# Design review: a nanobody against an AsnC/Lrp ligand-binding domain protein

Target, an AsnC/Lrp transcription regulator ligand-binding domain-containing protein from Atribacterota: MAVQAYILLQIQVGKAQNVKKELALYSWVIRIDRVMGPFDLILLVEAEDNQEIGERLLKEIQKIHEVKSTLTCPII

Starting nanobody (VHH): EVQLVESGGGVVQPGGSLRLSCAASGFTSGFLVAYWYRQAAGIERELIASILSDGFEAYVDSVKGRFTISRDNSENTMYLQMNSLRAEDTGLYYCAAVLRSRRRTARYWGQGTLVTVSS

Modelled complex:
């Protein structure tokens, strides 16, 4: 049974749309919303388990230059 | 259960067009996320296009402007419109999708449809 999480991203000023386009090509990303507040994007992601979510976050999202910070909220 | 079936592959000349279809059979409330992958001989399968739950489309650079992903959730079908085809577009094209049922969401793969672009 797959697990889901929200990942909240802070993005460099003016870069959120470009980052959204890149993230939409990741097979574990289901939805991307642009939001107001301390974060710029909220992702809904899905993986086989929380370990995979952590691995993909480190390998794929955190390597994007324009991503300043991330906050991961697993769904219970 | 749910199965994805690709169709529309074939032989086409360079500069030509093809429309691939991917139909979901079984009970589903539609595609949450749909993807097209392709695999050329000797190369790993690559994601080339996606359409997210809100309809946002994304493409790799090699197909951007030539290919269009779309879906029709009322028909449980997604499409890849391929225009201005080139020899390097030759390969096996797979659909994949995340489908929502009433109680769960799961990922499914098709078995592929062959596209050959040659004179």
């Amino acid at each position: 049974m797959a697990v889901q999480a929200y990942i909240l991203l802070q993005i460099q000023v003016g870069k959120a749309q470009n980052v959204k386009k890149e993230l939409a090509l990741y097979s574990w990303v289901i939805r991307i919303d642009r939001v107001m507040g301390p974060f710029d994007l909220i992702l809904l992601v899905e993986a086989e388990d929380n370990q995979e979510i952590g691995e993909r976050l480190l390998k794929e999202i955190q390597k994007i230059h324009e991503v300043k910070s991330t906050l991961t909220c697993p769904i219970i | 259960e749910v199965q994805l079936v690709e169709s529309g592959g074939g032989v086409v000349q360079p500069g030509g067009s093809l429309r691939l279809s991917c139909a979901a059979s079984g009970f589903t409330s539609g595609f949450l996320v749909a993807y097209w992958y392709r695999q050329a001989a000797g190369i790993e399968r690559e994601l080339i296009a996606s359409i997210l739950s809100d309809g946002f489309e994304a493409y790799v650079d090699s197909v951007k402007g030539r290919f269009t992903i779309s879906r029709d959730n009322s028909e449980n079908t997604m499409y890849l419109q391929m225009n201005s085809l080139r020899a390097e577009d030759t390969g096996l094209y797979y659909c994949a999708a995340v489908l929502r049922s009433r109680r769960r969401t799961a990922r499914y793969w098709g078995q592929g449809t062959l596209v050959t672009v040659s004179s």

The site combined a helical face of the target (Gln17, Lys20, Lys21, Ala24, Leu25), the following loop (Tyr26 to Trp28) and strand residues including Val29, Ile30, Ile32 and Glu46. At the start, the binder's CDR2 and framework Leu47 covered the helix, its Val33 lay against target Ile30, and its Tyr35 and Arg107 hydrogen-bonded to the backbone of target Ser27.

Numbering is sequential along each chain and follows no antibody scheme. All structures and all gains or losses in binding were computed, and none was checked by measurement.

## The CDR3 edge and the target helix

Trial 1 made A106G in CDR3, where the alanine had no consistent contact with the target. The variant came out ahead in the prediction and became the baseline. Gly106 only grazed target Glu46, so contacts do not explain the gain, though glycine may have let the loop settle more easily.

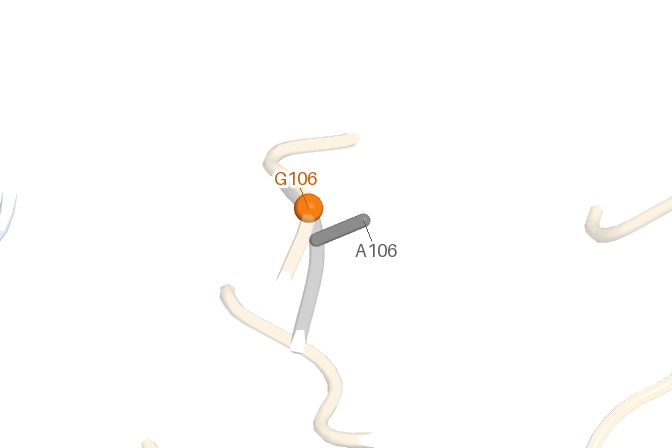
A106G, with the old side chain gray and the new residue orange; target residues, blue in other close-ups, are too distant to be drawn. Here and below, any dashes link polar atoms that lie close in one sampled model; only those that persist from model to model count as bonds in the text.

In trial 2, F56I replaced a CDR2 ring that rested on target Lys20, Lys21 and Ala24. The modelled interface deteriorated, and Phe56 stayed. Ile56 merely brushed target Gln17 and Lys21. Binder Asp54 gained a salt bridge to target Lys20 and no longer sat near the like-charged target Asp33, but this apparently did not repay the lost packing.

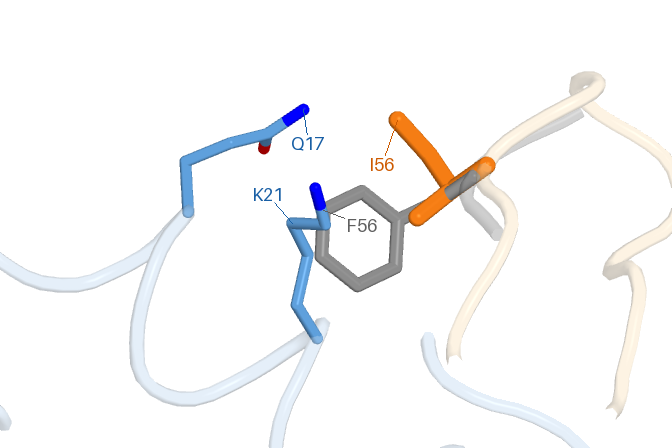
F56I beside target Gln17 and Lys21, with the old binder laid onto the new pose.

## Backbone hydrogen bonds and small packing residues

Trial 3 tested R104E + R107S in CDR3. Arg104 had no regular partner, while Arg107 bonded to the backbone of target Ser27. The pair scored far below the baseline, and the binder could not be placed reliably. Serine was probably too short to keep the bond, although the large shift in charge may also have mattered.

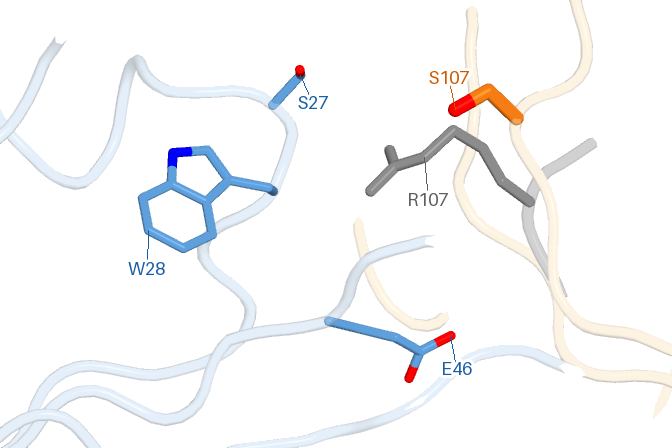
R107S with target Ser27, Trp28 and Glu46.

Trial 4, S50G + R104Y, changed the CDR2 serine that hydrogen-bonded to the backbone of target Ala24, along with the unengaged Arg104. It was predicted to be very damaging and gave no trustworthy complex. Loss of the serine hydroxyl is a plausible cause, but neither mutation was tested alone.

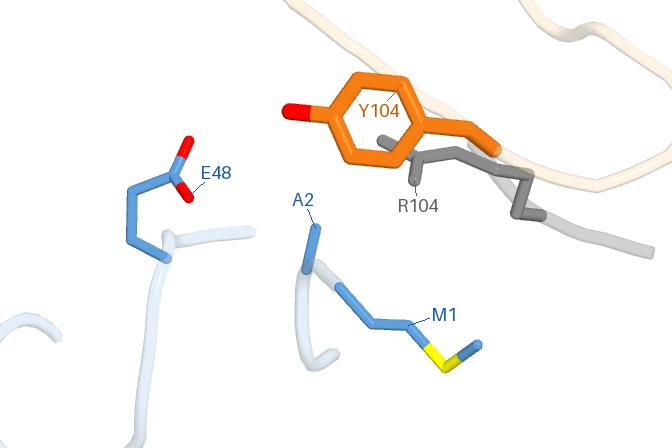
R104Y with target Met1, Ala2 and Glu48.

V33Y + A58M followed in trial 5. Binder Val33 had leaned on target Ile30, and binder Ala58 on target Ala24 and Leu25. The variant came out far behind in the prediction, with its placement uncertain. Either larger side chain could have crowded a closely fitting surface.

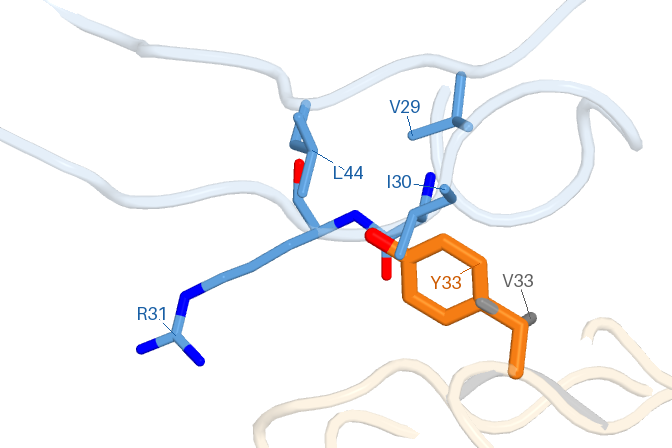
V33Y laid onto the earlier design's pose, with target Val29, Ile30, Arg31 and Leu44.

Trial 6 introduced A58Y + R107N, altering the methyl group against target Ala24 and Leu25 and the arginine bonded to target Ser27. The modelled interface deteriorated sharply, leaving no dependable contacts to inspect. Tyrosine may have been too bulky beside the helix, or asparagine too short to reach the loop.

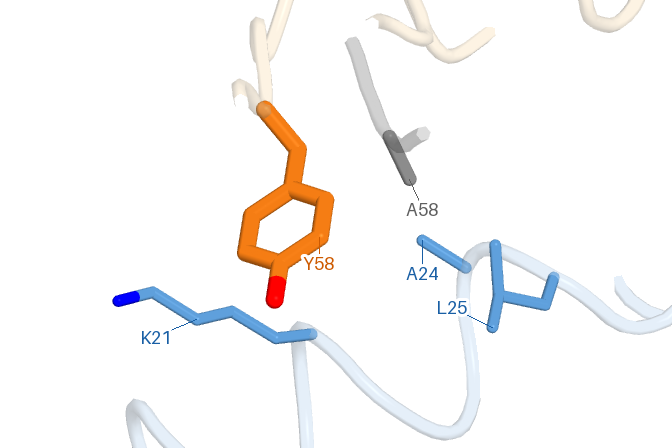
A58Y with target Lys21, Ala24 and Leu25.

In trial 7, F56N + R107E exchanged both the ring on the target helix and the arginine at target Ser27. This variant scored far below the baseline and had no well-defined binding mode. A glutamate side chain cannot donate a hydrogen bond to a backbone carbonyl, which may account for part of the loss.

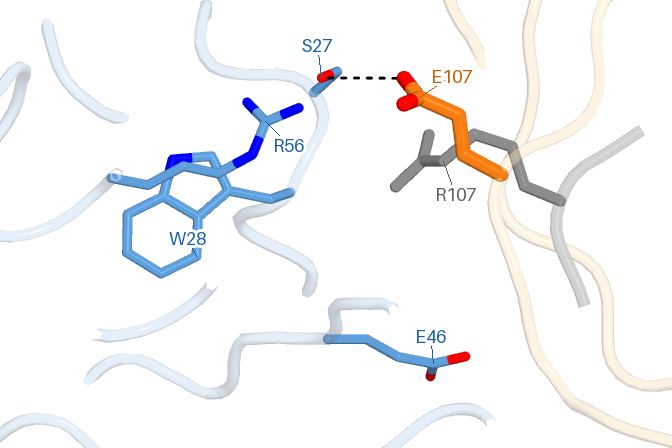
R107E with target Ser27, Trp28, Glu46 and Arg56.

Trial 8 made L32D + S50M. Binder Leu32 had lightly touched target Ile30, and binder Ser50 had bonded to target Ala24. The combination was predicted to be severely damaging, and no convincing complex emerged. A charge beside a hydrophobic residue and a long side chain in place of a small hydroxyl were both possible causes.

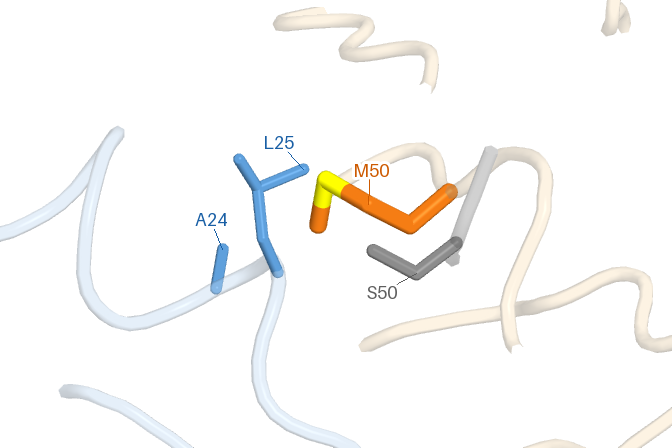
S50M with target Ala24 and Leu25.

## Between the helix and the strand

Trial 9 tested F56Q alone, again removing the ring from target Lys20, Lys21 and Ala24. It came out far behind in the prediction, and the binder's position was unresolved. A flexible, polar amide probably substituted poorly for packing against alanine and the lysines' carbon chains.

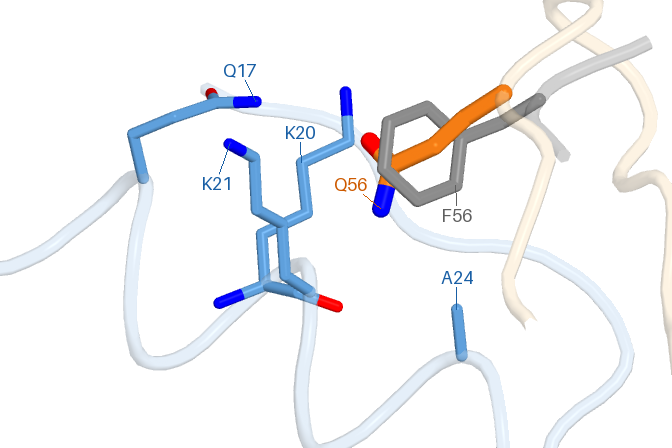
F56Q with target Gln17, Lys20, Lys21 and Ala24.

Trial 10 combined S50T + R107S at the residues bonded to the backbones of target Ala24 and Ser27, respectively. The modelled interface deteriorated greatly, with no reliable arrangement of the chains. Threonine kept a hydroxyl, but its extra methyl may not have fitted. R107S, shared with trial 3, could equally have been responsible.

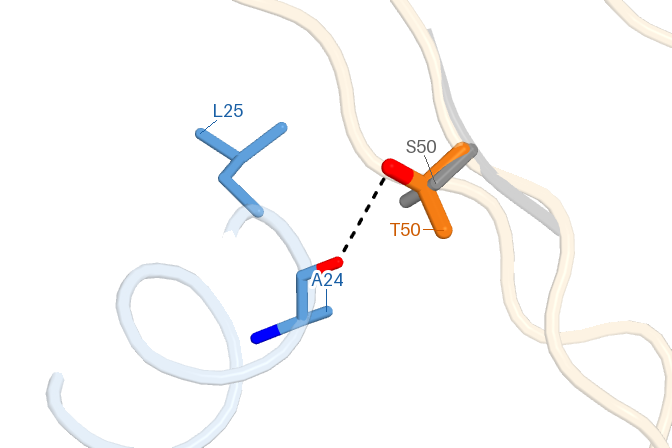
S50T with target Ala24 and Leu25.

In trial 11, D54R reversed the charge of a CDR2 aspartate lying near target Asp33. The mutation was predicted to be highly damaging and yielded no credible pose. Although it removed a like-charge pairing, it probably brought a long, positive side chain close to target Lys20 and Arg31.

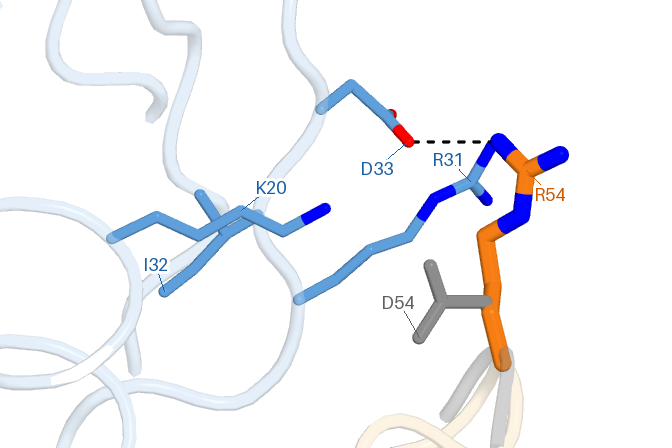
D54R with target Lys20, Arg31, Ile32 and Asp33.

Trial 12 made L52Y in CDR2, where the baseline leucine sat against target Ala24, Ile30, Arg31 and Ile32. The modelled interface improved, and the mutation joined A106G in the baseline. Tyr52 kept that packing and added hydrogen bonds to the backbones of target Ala24 and Val29, a likely source of the gain. Binder Asp54 also traded its proximity to target Asp33 for a salt bridge with target Lys20, while binder Leu47 and Val60 picked up contacts with target Ser27 and Leu25, respectively.

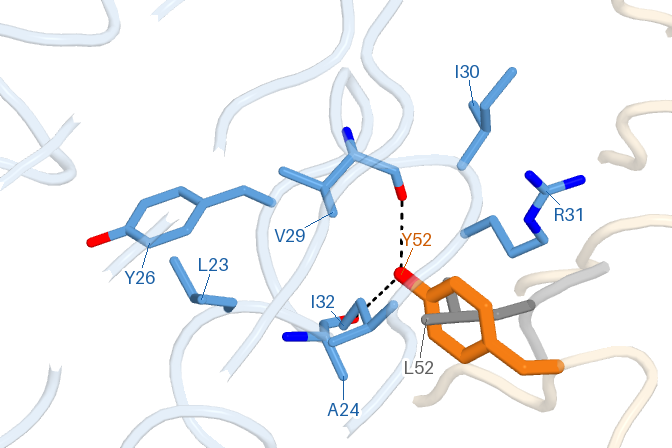
L52Y with target Leu23, Ala24, Tyr26 and Val29 to Ile32.

Trial 13 placed S29L + V33G in CDR1. Ser29 had no persistent contact, whereas Val33 met target Ile30. The variant scored far below the new baseline and could not be positioned with confidence. Removing the valine probably cost hydrophobic packing, though an effect of the leucine on loop shape could not be excluded.

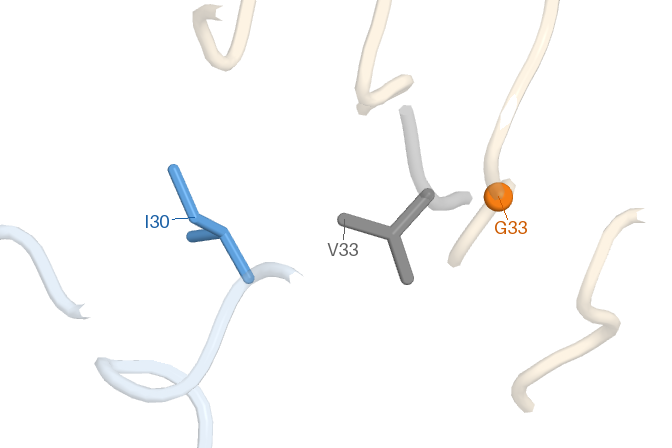
V33G with target Ile30.

Trial 14, Y52F + D54W, changed the tyrosine bonded to target Ala24 and Val29 and the aspartate paired with target Lys20. It came out far behind in the prediction, without an interpretable interface. The pair removed a hydroxyl and a negative charge while adding bulk, and this trial alone could not separate those effects.

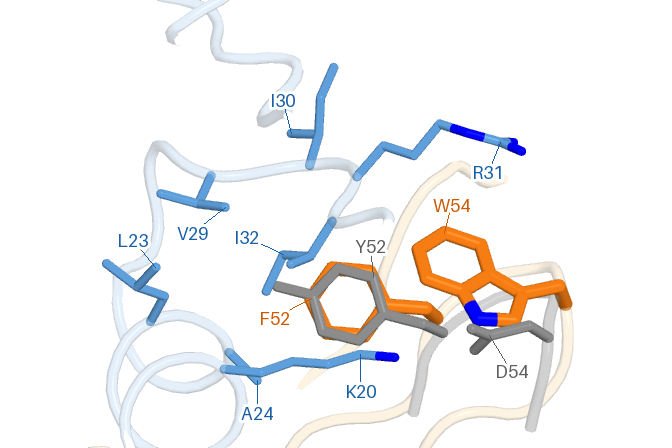
Y52F + D54W with target Lys20, Leu23, Ala24 and Val29 to Ile32.

Trial 15 tested Y52F + F56L, removing the same hydroxyl along with the ring on target Lys20, Lys21 and Ala24. The pair was predicted to be advantageous and was carried forward. Phe52 retained the tyrosine's packing without its hydrogen bonds, Leu56 contacted target Lys20 and Ala24, and binder Val60 lost touch with target Leu25. These contacts do not explain the improvement. The result did suggest that D54W had been the main problem in trial 14.

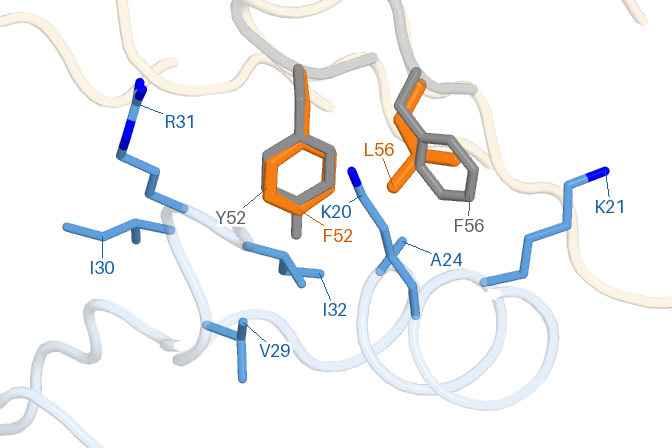
Y52F + F56L with target Lys20, Lys21, Ala24 and Val29 to Ile32.

In trial 16, F52L + L56T replaced the phenylalanine against target Ala24 and Ile30 to Ile32, and the leucine against target Lys20 and Ala24. The variant scored above the baseline and took its place. Leu52 now met target Lys20, Ala24 and Ile32, and Thr56 lay against target Lys20 and Lys21. Binder Ala58 exchanged its contact with target Ala24 for one with Lys21. The smaller pair may have let CDR2 sit better along the helix.

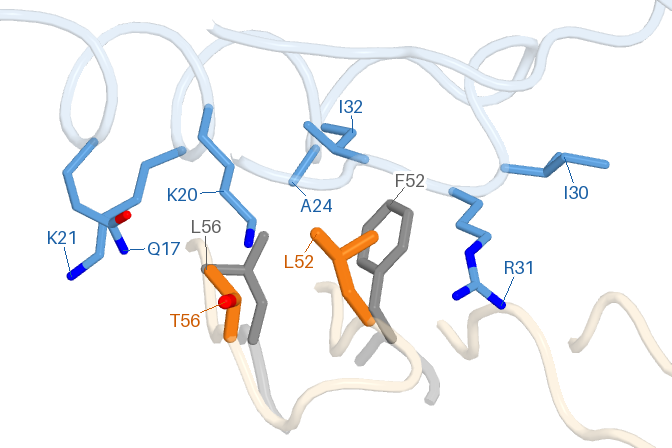
F52L + L56T with target Gln17, Lys20, Lys21, Ala24 and Ile30 to Ile32.

## The helix end and the adjoining loop

Trial 17 introduced A58W + Y59I. Binder Ala58 had rested on target Lys21 and Leu25, while binder Tyr59 only skimmed that leucine. The modelled interface deteriorated severely, and no clear pose remained. As in trials 5 and 6, bulk at position 58 was a likely cause, though it again came with a second mutation.

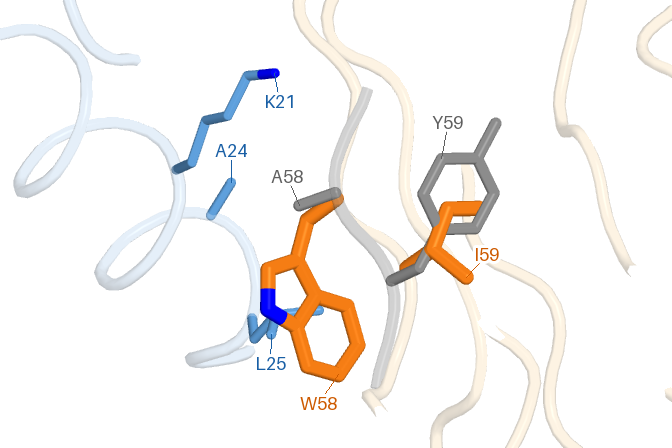
A58W + Y59I laid onto the earlier design's pose, with target Lys21, Ala24 and Leu25.

Trial 18 made R107Y alone, replacing the arginine bonded to the backbone of target Ser27. It came out far behind in the prediction, with no dependable placement. This isolated the importance of Arg107, whose reach and hydrogen-bonding geometry a rigid phenol presumably could not reproduce.

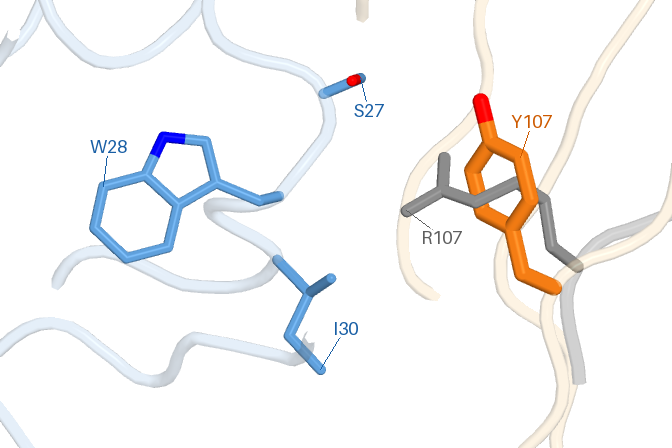
R107Y with target Ser27, Trp28 and Ile30.

## The whole interface

The best design came from trial 16. It scored far above the start and had a confidently predicted interface. Because position 52 had returned to leucine, its net mutations were A106G + F56T.

Final nanobody: EVQLVESGGGVVQPGGSLRLSCAASGFTSGFLVAYWYRQAAGIERELIASILSDGTEAYVDSVKGRFTISRDNSENTMYLQMNSLRAEDTGLYYCAAVLRSRRRTGRYWGQGTLVTVSS

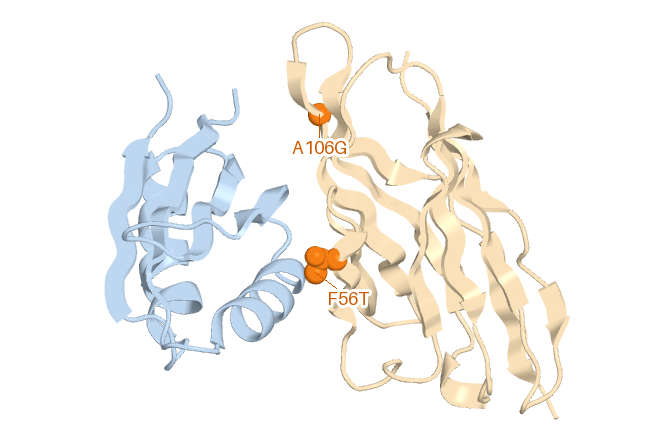
The final complex, with the target pale blue, the binder pale orange and side chains that differ from the start as orange spheres.

The predictions favored a binder that hydrogen-bonded to the target's exposed backbone, with Ser50 reaching target Ala24, and Tyr35 and Arg107 reaching target Ser27. Aliphatic side chains surrounded those bonds: binder Leu32, Val33 and Val98 covered target Ile30, and binder Leu47 and Ala58 covered target Leu25. Binder Asp54 supplied a negative partner for target Lys20, and glycine was preferred to alanine at binder position 106.

Binder positions 52 and 56 were best judged together. Leucine, phenylalanine and tyrosine at 52 all spanned helix and strand in improving designs. At 56, compact threonine served in the best design and leucine in another improving pair, yet isoleucine and especially glutamine fell behind phenylalanine, so neither size nor polarity gave a simple rule.

The predictions disfavored replacing binder Arg107 or putting arginine at 54. On the weaker evidence of paired mutations, they also argued against bulk at 54 or 58, replacing Ser50, and making Val33 much larger or smaller.